Client: My target is a DUF3791 domain-containing protein from Bacillota: MNKKSEIVFMQVRLLRLASEEWHMPIQKVNILFDQYGILKFIEDCYDVFHMEGDYAVFDEIKTLLKNKGVDVSAEII

My starting nanobody is: EVQLVESGGGVVQPGGSLRLSCVASRIRFDIGFMAWYRQTPGNQRDWLATILSSGREYYADSVKGRFTVSRDNAKNTVYLQMNSLRPEDTALYYCRDPYLGYWGQGTLVTVSS

Structure prediction before any mutation:
Amino acid sequence: MNKKSEIVFMQVRLLRLASEEWHMPIQKVNILFDQYGILKFIEDCYDVFHMEGDYAVFDEIKTLLKNKGVDVSAEII
Amino acid sequence: EVQLVESGGGVVQPGGSLRLSCVASRIRFDIGFMAWYRQTPGNQRDWLATILSSGREYYADSVKGRFTVSRDNAKNTVYLQMNSLRPEDTALYYCRDPYLGYWGQGTLVTVSS
Repeated sequence: MNKKSEIVFMQVRLLRLASEEWHMPIQKVNILFDQYGILKFIEDCYDVFHMEGDYAVFDEIKTLLKNKGVDVSAEII
Repeated sequence: EVQLVESGGGVVQPGGSLRLSCVASRIRFDIGFMAWYRQTPGNQRDWLATILSSGREYYADSVKGRFTVSRDNAKNTVYLQMNSLRPEDTALYYCRDPYLGYWGQGTLVTVSS
């Protein structure tokens, strides 16, 4: 399995995890992740992130979004 | 816009120590999510260490036990403590904010007898 496929699988897993945790349609999660470069973030950090569990990676994503001033509850509408 | 400035490089004898600093300005980051890389001429940048927002640290095998990454959030600064330096550690050292993709200008470390 090539590294590009492994990265895409992690990106998809994190999209679905965020959709589930935030009760947000996955299409909205994808728009949010694209707006803030989250898929690129996962790709750039994959060498570290593949050693973490998905929830720990999600915690990093949440921290990053908070640091950018993103209020996920406002995005749920 | 984000600016990263590395410092602390210099010339040191084998077995010596240096502490590199990476100061982030024009960014509000309570982020400790920073990474250190190094580069020798003609080669790709090699990852060395990462400190996550949680404080968890990861190291490349080549530096594990000799290098320590740390953070001072009050100063928006990440450090790389380098001990037991070897001639093969000679390189240009960079910090990077993986989210924003920014690189600093680098600080040169030369280990020679």

How does it sit?

Consultant: All structures and binding outcomes here are computed, not measured. Numbering is sequential along each chain, and residues are the nanobody's unless assigned to the target.

The site is mostly helical. In CDR1, Phe33 covers target Phe41, Cys45 and Phe49. In CDR2, Ser53 hydrogen-bonds to target Glu60, while Arg56 and Tyr58 engage target Glu52. In CDR3, Arg96 pairs with target Asp44, and Tyr99 lies against target Tyr36, Phe41, Leu64 and Lys68.

Client: In the first round, does I31T with L52R outperform the start?

Consultant: No, it is predicted to underperform. Ile31 rests on target Asn67 and Leu52 on target Glu60. Arginine might seem to suit glutamate, but nonpolar packing may matter more. The variant has no reliable pose, so its contacts are unknown.

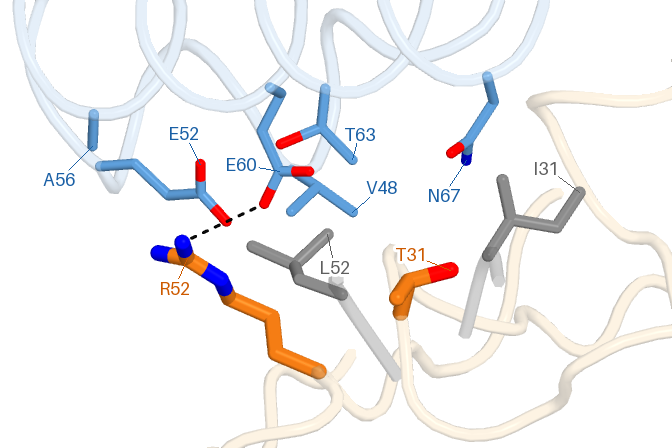
L52R and I31T near target Glu60 and Asn67, with old side chains gray, new ones orange and target residues blue. Throughout, dashed lines are the polar contacts of just the one model drawn; a bond that most other predictions lack is treated as absent in the text.

Client: Is S53A with Y99A worse than the start?

Consultant: Yes, predicted binding is worse. Alanine removes serine's hydroxyl beside target Glu60 and tyrosine's broad ring. Either loss could explain why no convincing pose emerges.

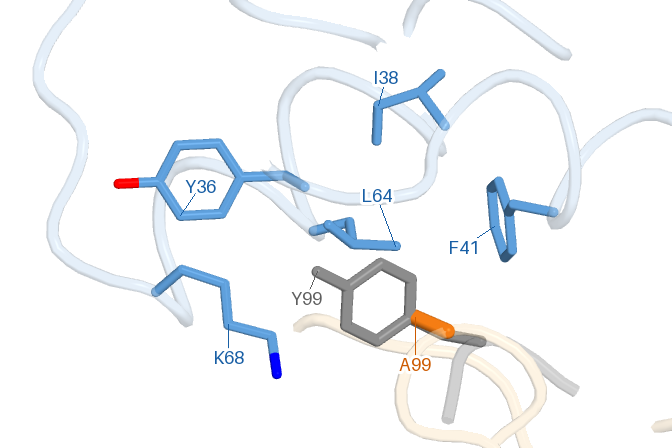
Y99A beside target Tyr36, Phe41 and Leu64.

Client: After D30Y and R96T, does the nanobody attach better?

Consultant: No, it is predicted to attach less well. Asp30 only grazes target Asn67, but threonine cannot keep Arg96's salt bridge to target Asp44. With the placement uncertain, the cause stays open.

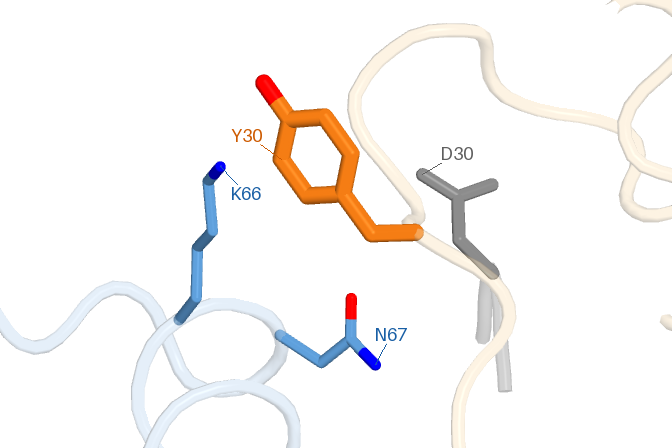
D30Y near target Lys66 and Asn67.

Client: In which direction do F33E, Y58N and Y99E push binding?

Consultant: Downward, in the prediction, with no dependable pose. Three packing rings disappear, and two become carboxylates, probably costly to bury near target Phe41.

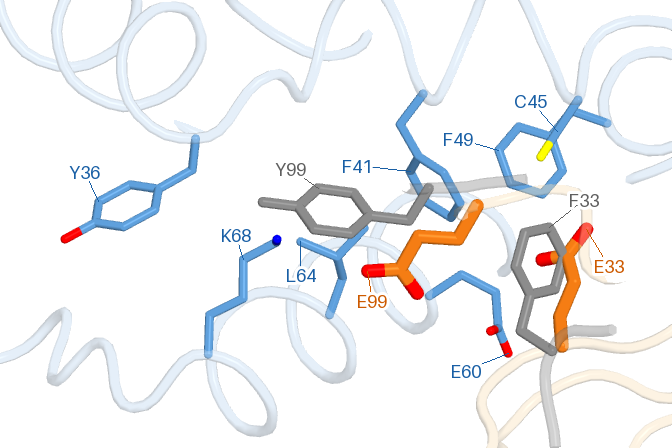
Y99E and F33E near target Phe41, Phe49 and Leu64.

Client: What is the expected affinity change for I31H, R56T and Y99L?

Consultant: A predicted decrease. The new contacts are unclear, but threonine lacks Arg56's charge for target Glu52, and leucine probably covers less than Tyr99.

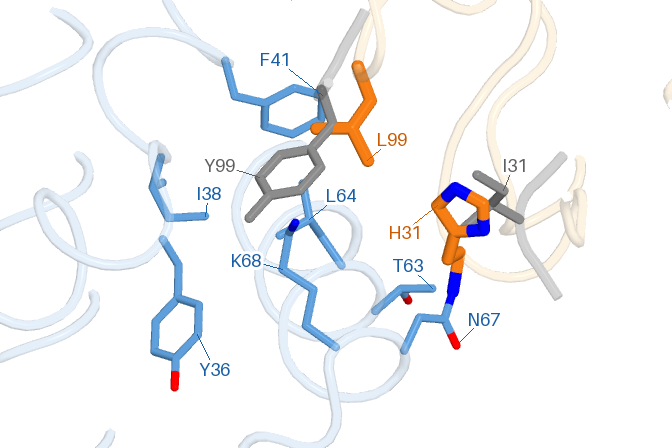
Y99L and I31H near target Phe41, Leu64 and Asn67.

Client: Rate I31R with F33Y: helps, hurts, or neutral?

Consultant: It hurts predicted binding. No trustworthy pose results, though tyrosine's hydroxyl may suit target Phe41, Cys45 and Phe49 poorly, or arginine may lose Ile31's fit against target Asn67.

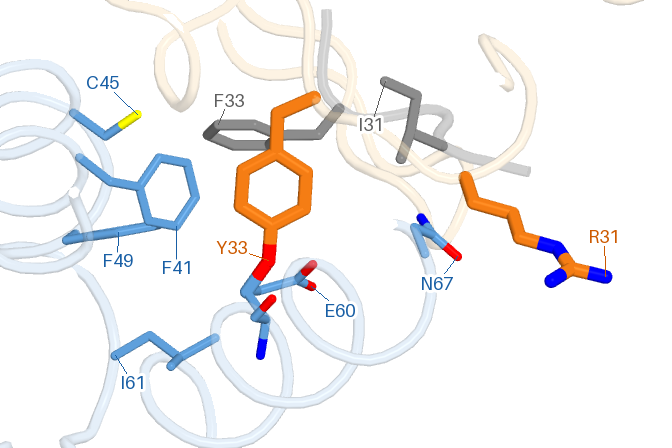
F33Y and I31R near target Phe41, Phe49 and Asn67.

Client: Is it correct that R56L with Y99V outperforms the start?

Consultant: No, it is computed to underperform and cannot be placed reliably. Leucine cannot form the salt bridge to target Glu52, and valine is probably too short to replace Tyr99's ring.

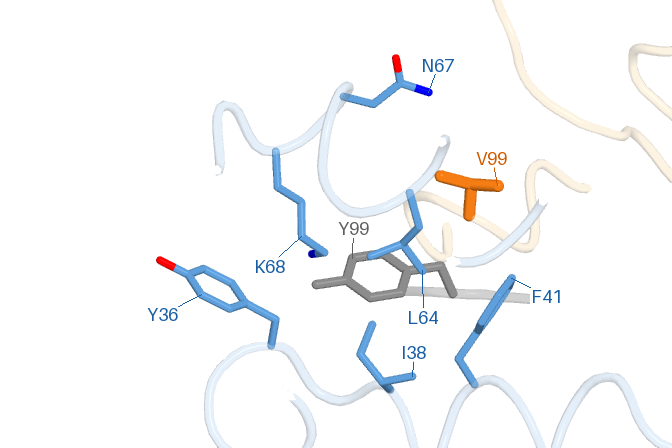
Y99V beside target Tyr36, Phe41 and Leu64.

Client: Is S54I with L100R worse?

Consultant: Yes, worse by prediction, so the start remains the best design so far. Ser54 just brushes target Glu60, as Leu100 does target Lys68. These faint contacts and an unsettled pose don't explain the loss.

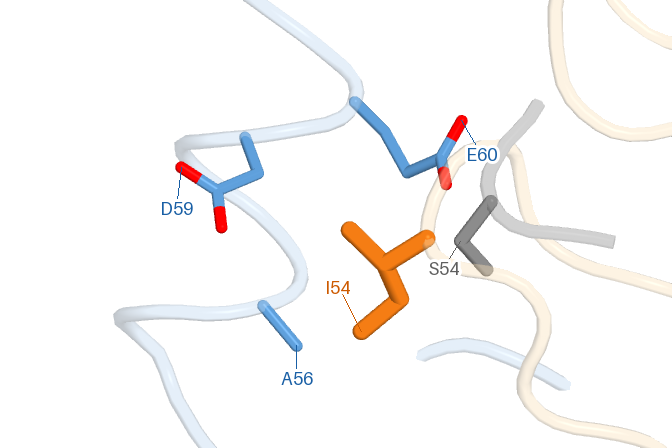
S54I near target Ala56, Asp59 and Glu60.

Client: After F29I and Y99F, does it attach better?

Consultant: Yes, it is predicted to, and both replacements carry forward. Phe99 gives up the hydrogen bond and packing with target Tyr36, keeps target Phe41, Leu64 and Lys68, and adds target Ile38. Phe33 also reaches target Glu60. The ring seems to matter more than its hydroxyl, although position 29, with no steady contact either way, could contribute indirectly.

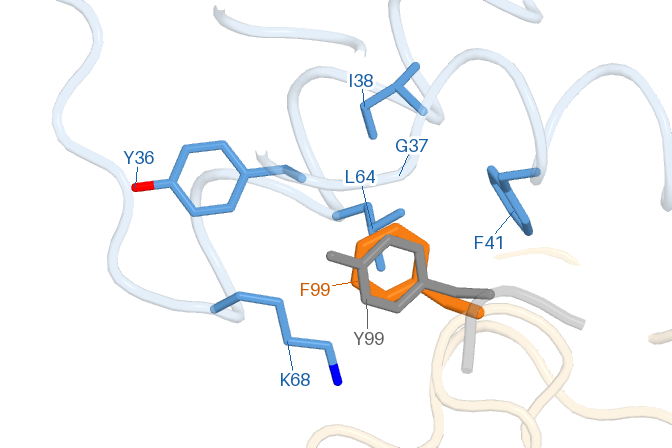
Y99F among target Tyr36, Ile38, Phe41 and Leu64.

Client: Which way do F33D, Y58F and P98R push binding?

Consultant: Sharply downward, in the prediction. Aspartate brings charge to Phe33's hydrophobic patch, arginine may crowd target Phe41 and Cys45, and phenylalanine lacks Tyr58's hydroxyl for target Glu52. Without a credible pose, all remain suspects.

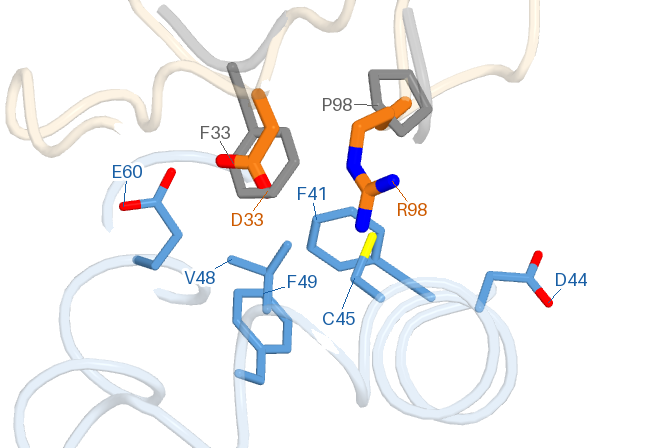
F33D and P98R laid onto the earlier design's pose, near target Phe41, Asp44 and Cys45.

Client: What affinity change is expected from D30S with F33M?

Consultant: A predicted increase, making this the best design so far. Met33 keeps target Phe41, Cys45 and Phe49 but leaves target Glu60. Ser30 only skims target Asn67, where Asp30 has a hydrogen bond. Flexible, nonpolar methionine may fit the patch better, but the contacts alone don't explain the gain.

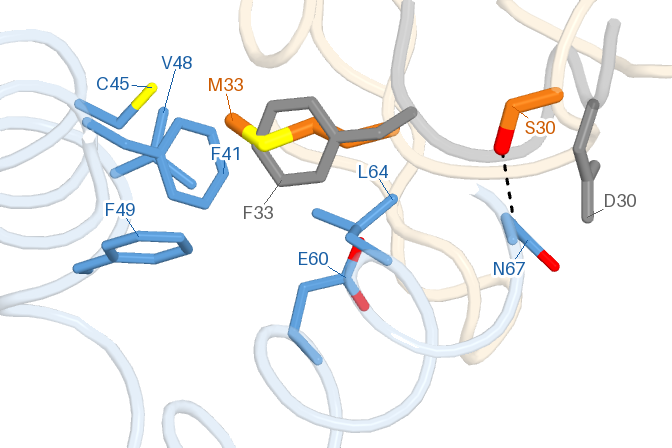
F33M and D30S near target Phe41, Cys45, Phe49 and Asn67.

Client: How do you rate R56L with Y58G?

Consultant: It hurts predicted binding badly, leaving no clear pose. Target Glu52 loses both polar partners, and glycine has no side chain to cover target Val48 and Met51, which likely undoes this part of the interface.

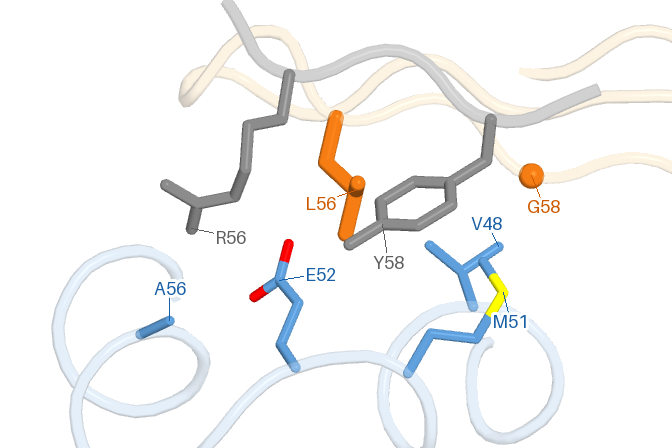
Y58G and R56L near target Val48, Met51 and Glu52.

Client: Do G32F, M33L and F99L together outperform the best design so far?

Consultant: No, they are predicted to fall far short, with the placement unresolved. A ring replacing Gly32 may crowd target Leu64, and branched leucines may fit around target Phe41 less well than Met33 and Phe99.

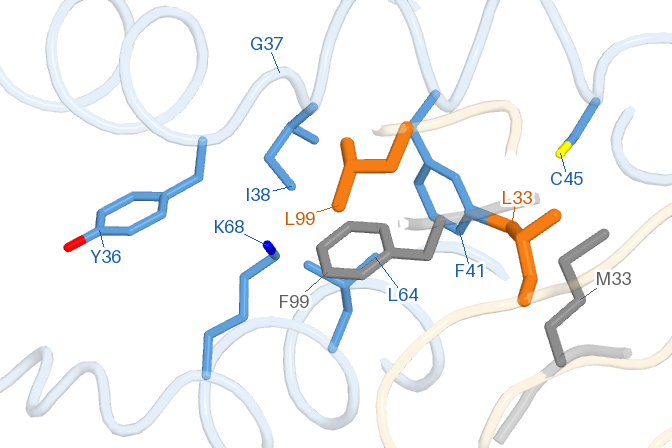
M33L and F99L near target Phe41, Cys45 and Leu64.

Client: Is the S53A, Y58F and L100F variant worse?

Consultant: Yes, far worse in the model. It removes the hydroxyls serving target Glu60 and Glu52, and enlarges the side chain against target Lys68. Lost hydrogen bonds are a plausible cause, though no firm pose confirms it.

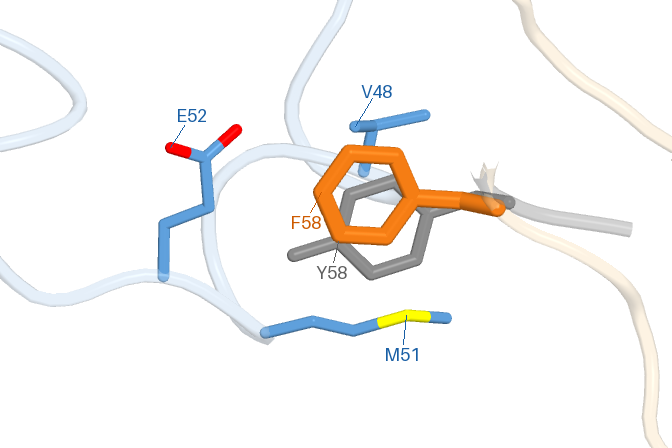
Y58F beside target Val48, Met51 and Glu52.

Client: After F99L and L100I, does it attach better?

Consultant: No, it is predicted to attach much less well. Phe99 spans target Ile38, Phe41, Leu64 and Lys68, and Leu100 meets that lysine too. The new contacts are uncertain, but both replacements stay hydrophobic, suggesting that shape matters.

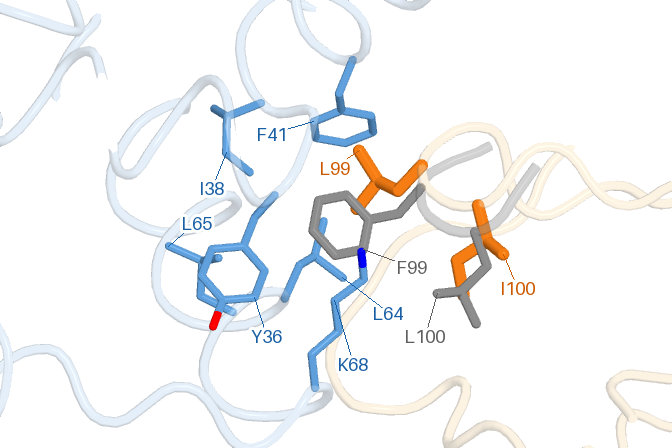
F99L and L100I laid onto the earlier design's pose, near target Phe41, Leu64 and Lys68.

Client: Where do L52N, S53T and F99L push binding?

Consultant: Steeply downward, by prediction, with no secure pose. Polar asparagine and branched threonine may disturb the fit of Leu52 and Ser53 around target Glu60, while position 99 again loses its ring.

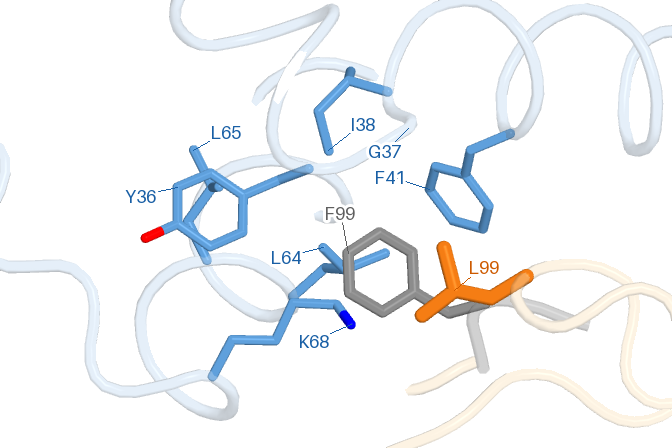
F99L among target Ile38, Phe41, Leu64 and Lys68.

Client: What is the expected affinity change for Y58H, P98N and L100R?

Consultant: A predicted increase, and all three carry forward. His58, a ring that can hydrogen-bond, keeps tyrosine's packing and its bond to target Glu52. Asn98 settles against target Cys45, which proline only grazes. Arg100 trades leucine's packing on target Lys68 for a hydrogen bond to target Asn67.

Elsewhere, Met33 gains target Val48, Arg96 regains its salt bridge, and Phe99 exchanges target Ile38 and Lys68 for target Thr63. L100R also appears in a losing round, so its value may depend on its companions.

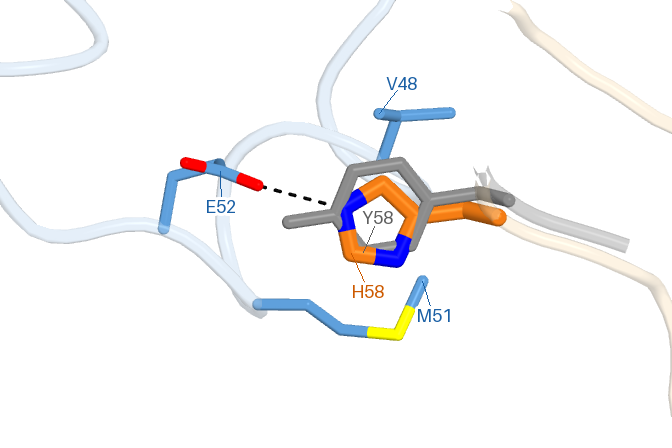
Y58H beside target Val48, Met51 and Glu52.

Client: Rate R28S, I29Y and R96H: helps, hurts, or neutral?

Consultant: The set helps predicted binding and is kept. Tyr29 reaches target Asn67, unlike isoleucine, while position 28 still makes no steady contact. His96 loses the salt bridge to target Asp44, but Met33 and Phe99 gain target Glu60, and Arg100 gains target Lys68. The added packing may outweigh the lost charge pair.

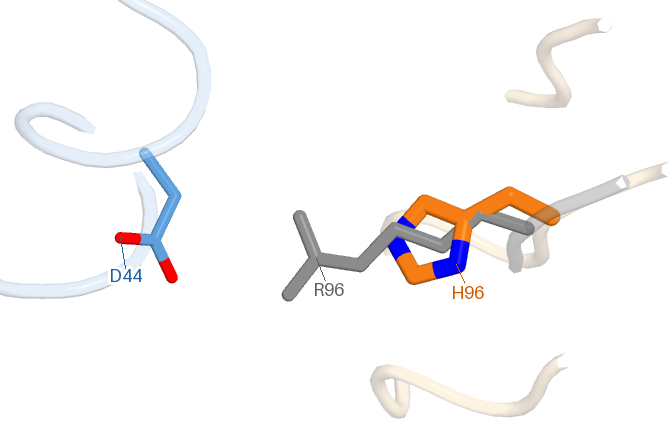
R96H with target Asp44.

Client: Is it correct that G32T, L52T and N98S outperform that design?

Consultant: No, they are predicted to underperform greatly. Thr32 gains target Asn67, but Thr52 loses target Glu52 and Ser98 only brushes target Cys45. Phe99 slips off target Glu60 and Asn67, and Arg100 loses its bond to that asparagine's backbone. Shorter side chains at 52 and 98, or bulk at 32, may loosen the fit.

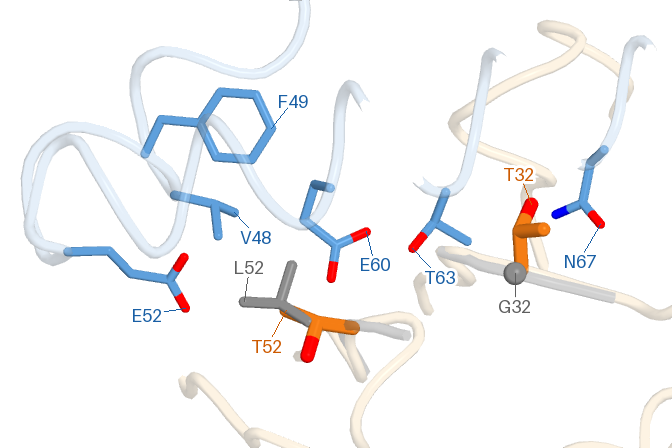
L52T and G32T near target Glu52, Glu60 and Asn67.

Client: Which design is best overall?

Consultant: The one carrying R28S, F29Y, D30S, F33M, Y58H, R96H, P98N, Y99F and L100R. It has a confidently modelled interface and is predicted to bind far better than the start: EVQLVESGGGVVQPGGSLRLSCVASRISYSIGMMAWYRQTPGNQRDWLATILSSGREHYADSVKGRFTVSRDNAKNTVYLQMNSLRPEDTALYYCHDNFRGYWGQGTLVTVSS

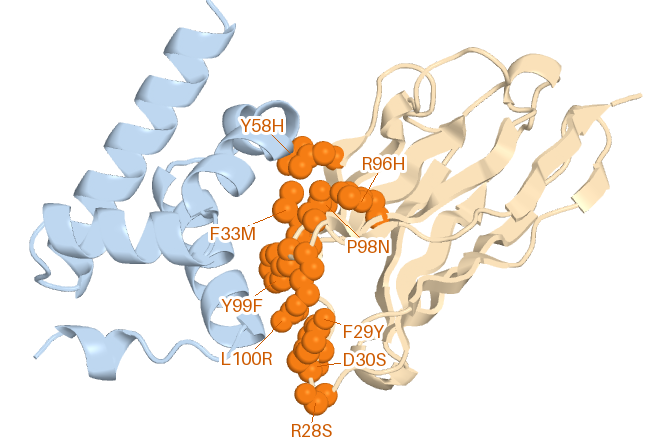
The final complex, target pale blue and binder pale orange, with side chains that differ from the start as orange spheres.

Client: What does this target want from a binder?

Consultant: Every round combines replacements, so individual preferences are inferred. The predictions favor a nonpolar core, with methionine at 33 over target Phe41, Cys45, Val48 and Phe49, and phenylalanine at 99 against target Phe41 and Leu64.

Around it, they favor partners for the target's glutamates: Ser53 for Glu60, Arg56 and a hydrogen-bonding ring at 58 for Glu52, and Leu52 packing against both. Trp47 and Thr50 cover target Val48, Asn98 meets target Cys45, and Tyr29, Ser30's backbone and Arg100 gather around target Asn67. The salt bridge to target Asp44 appears dispensable.

They disfavor designs with acidic residues at 33, nonaromatic ones at 99, added bulk at 32, polar substitutes for Leu52, or fewer polar partners for target Glu52 and Glu60.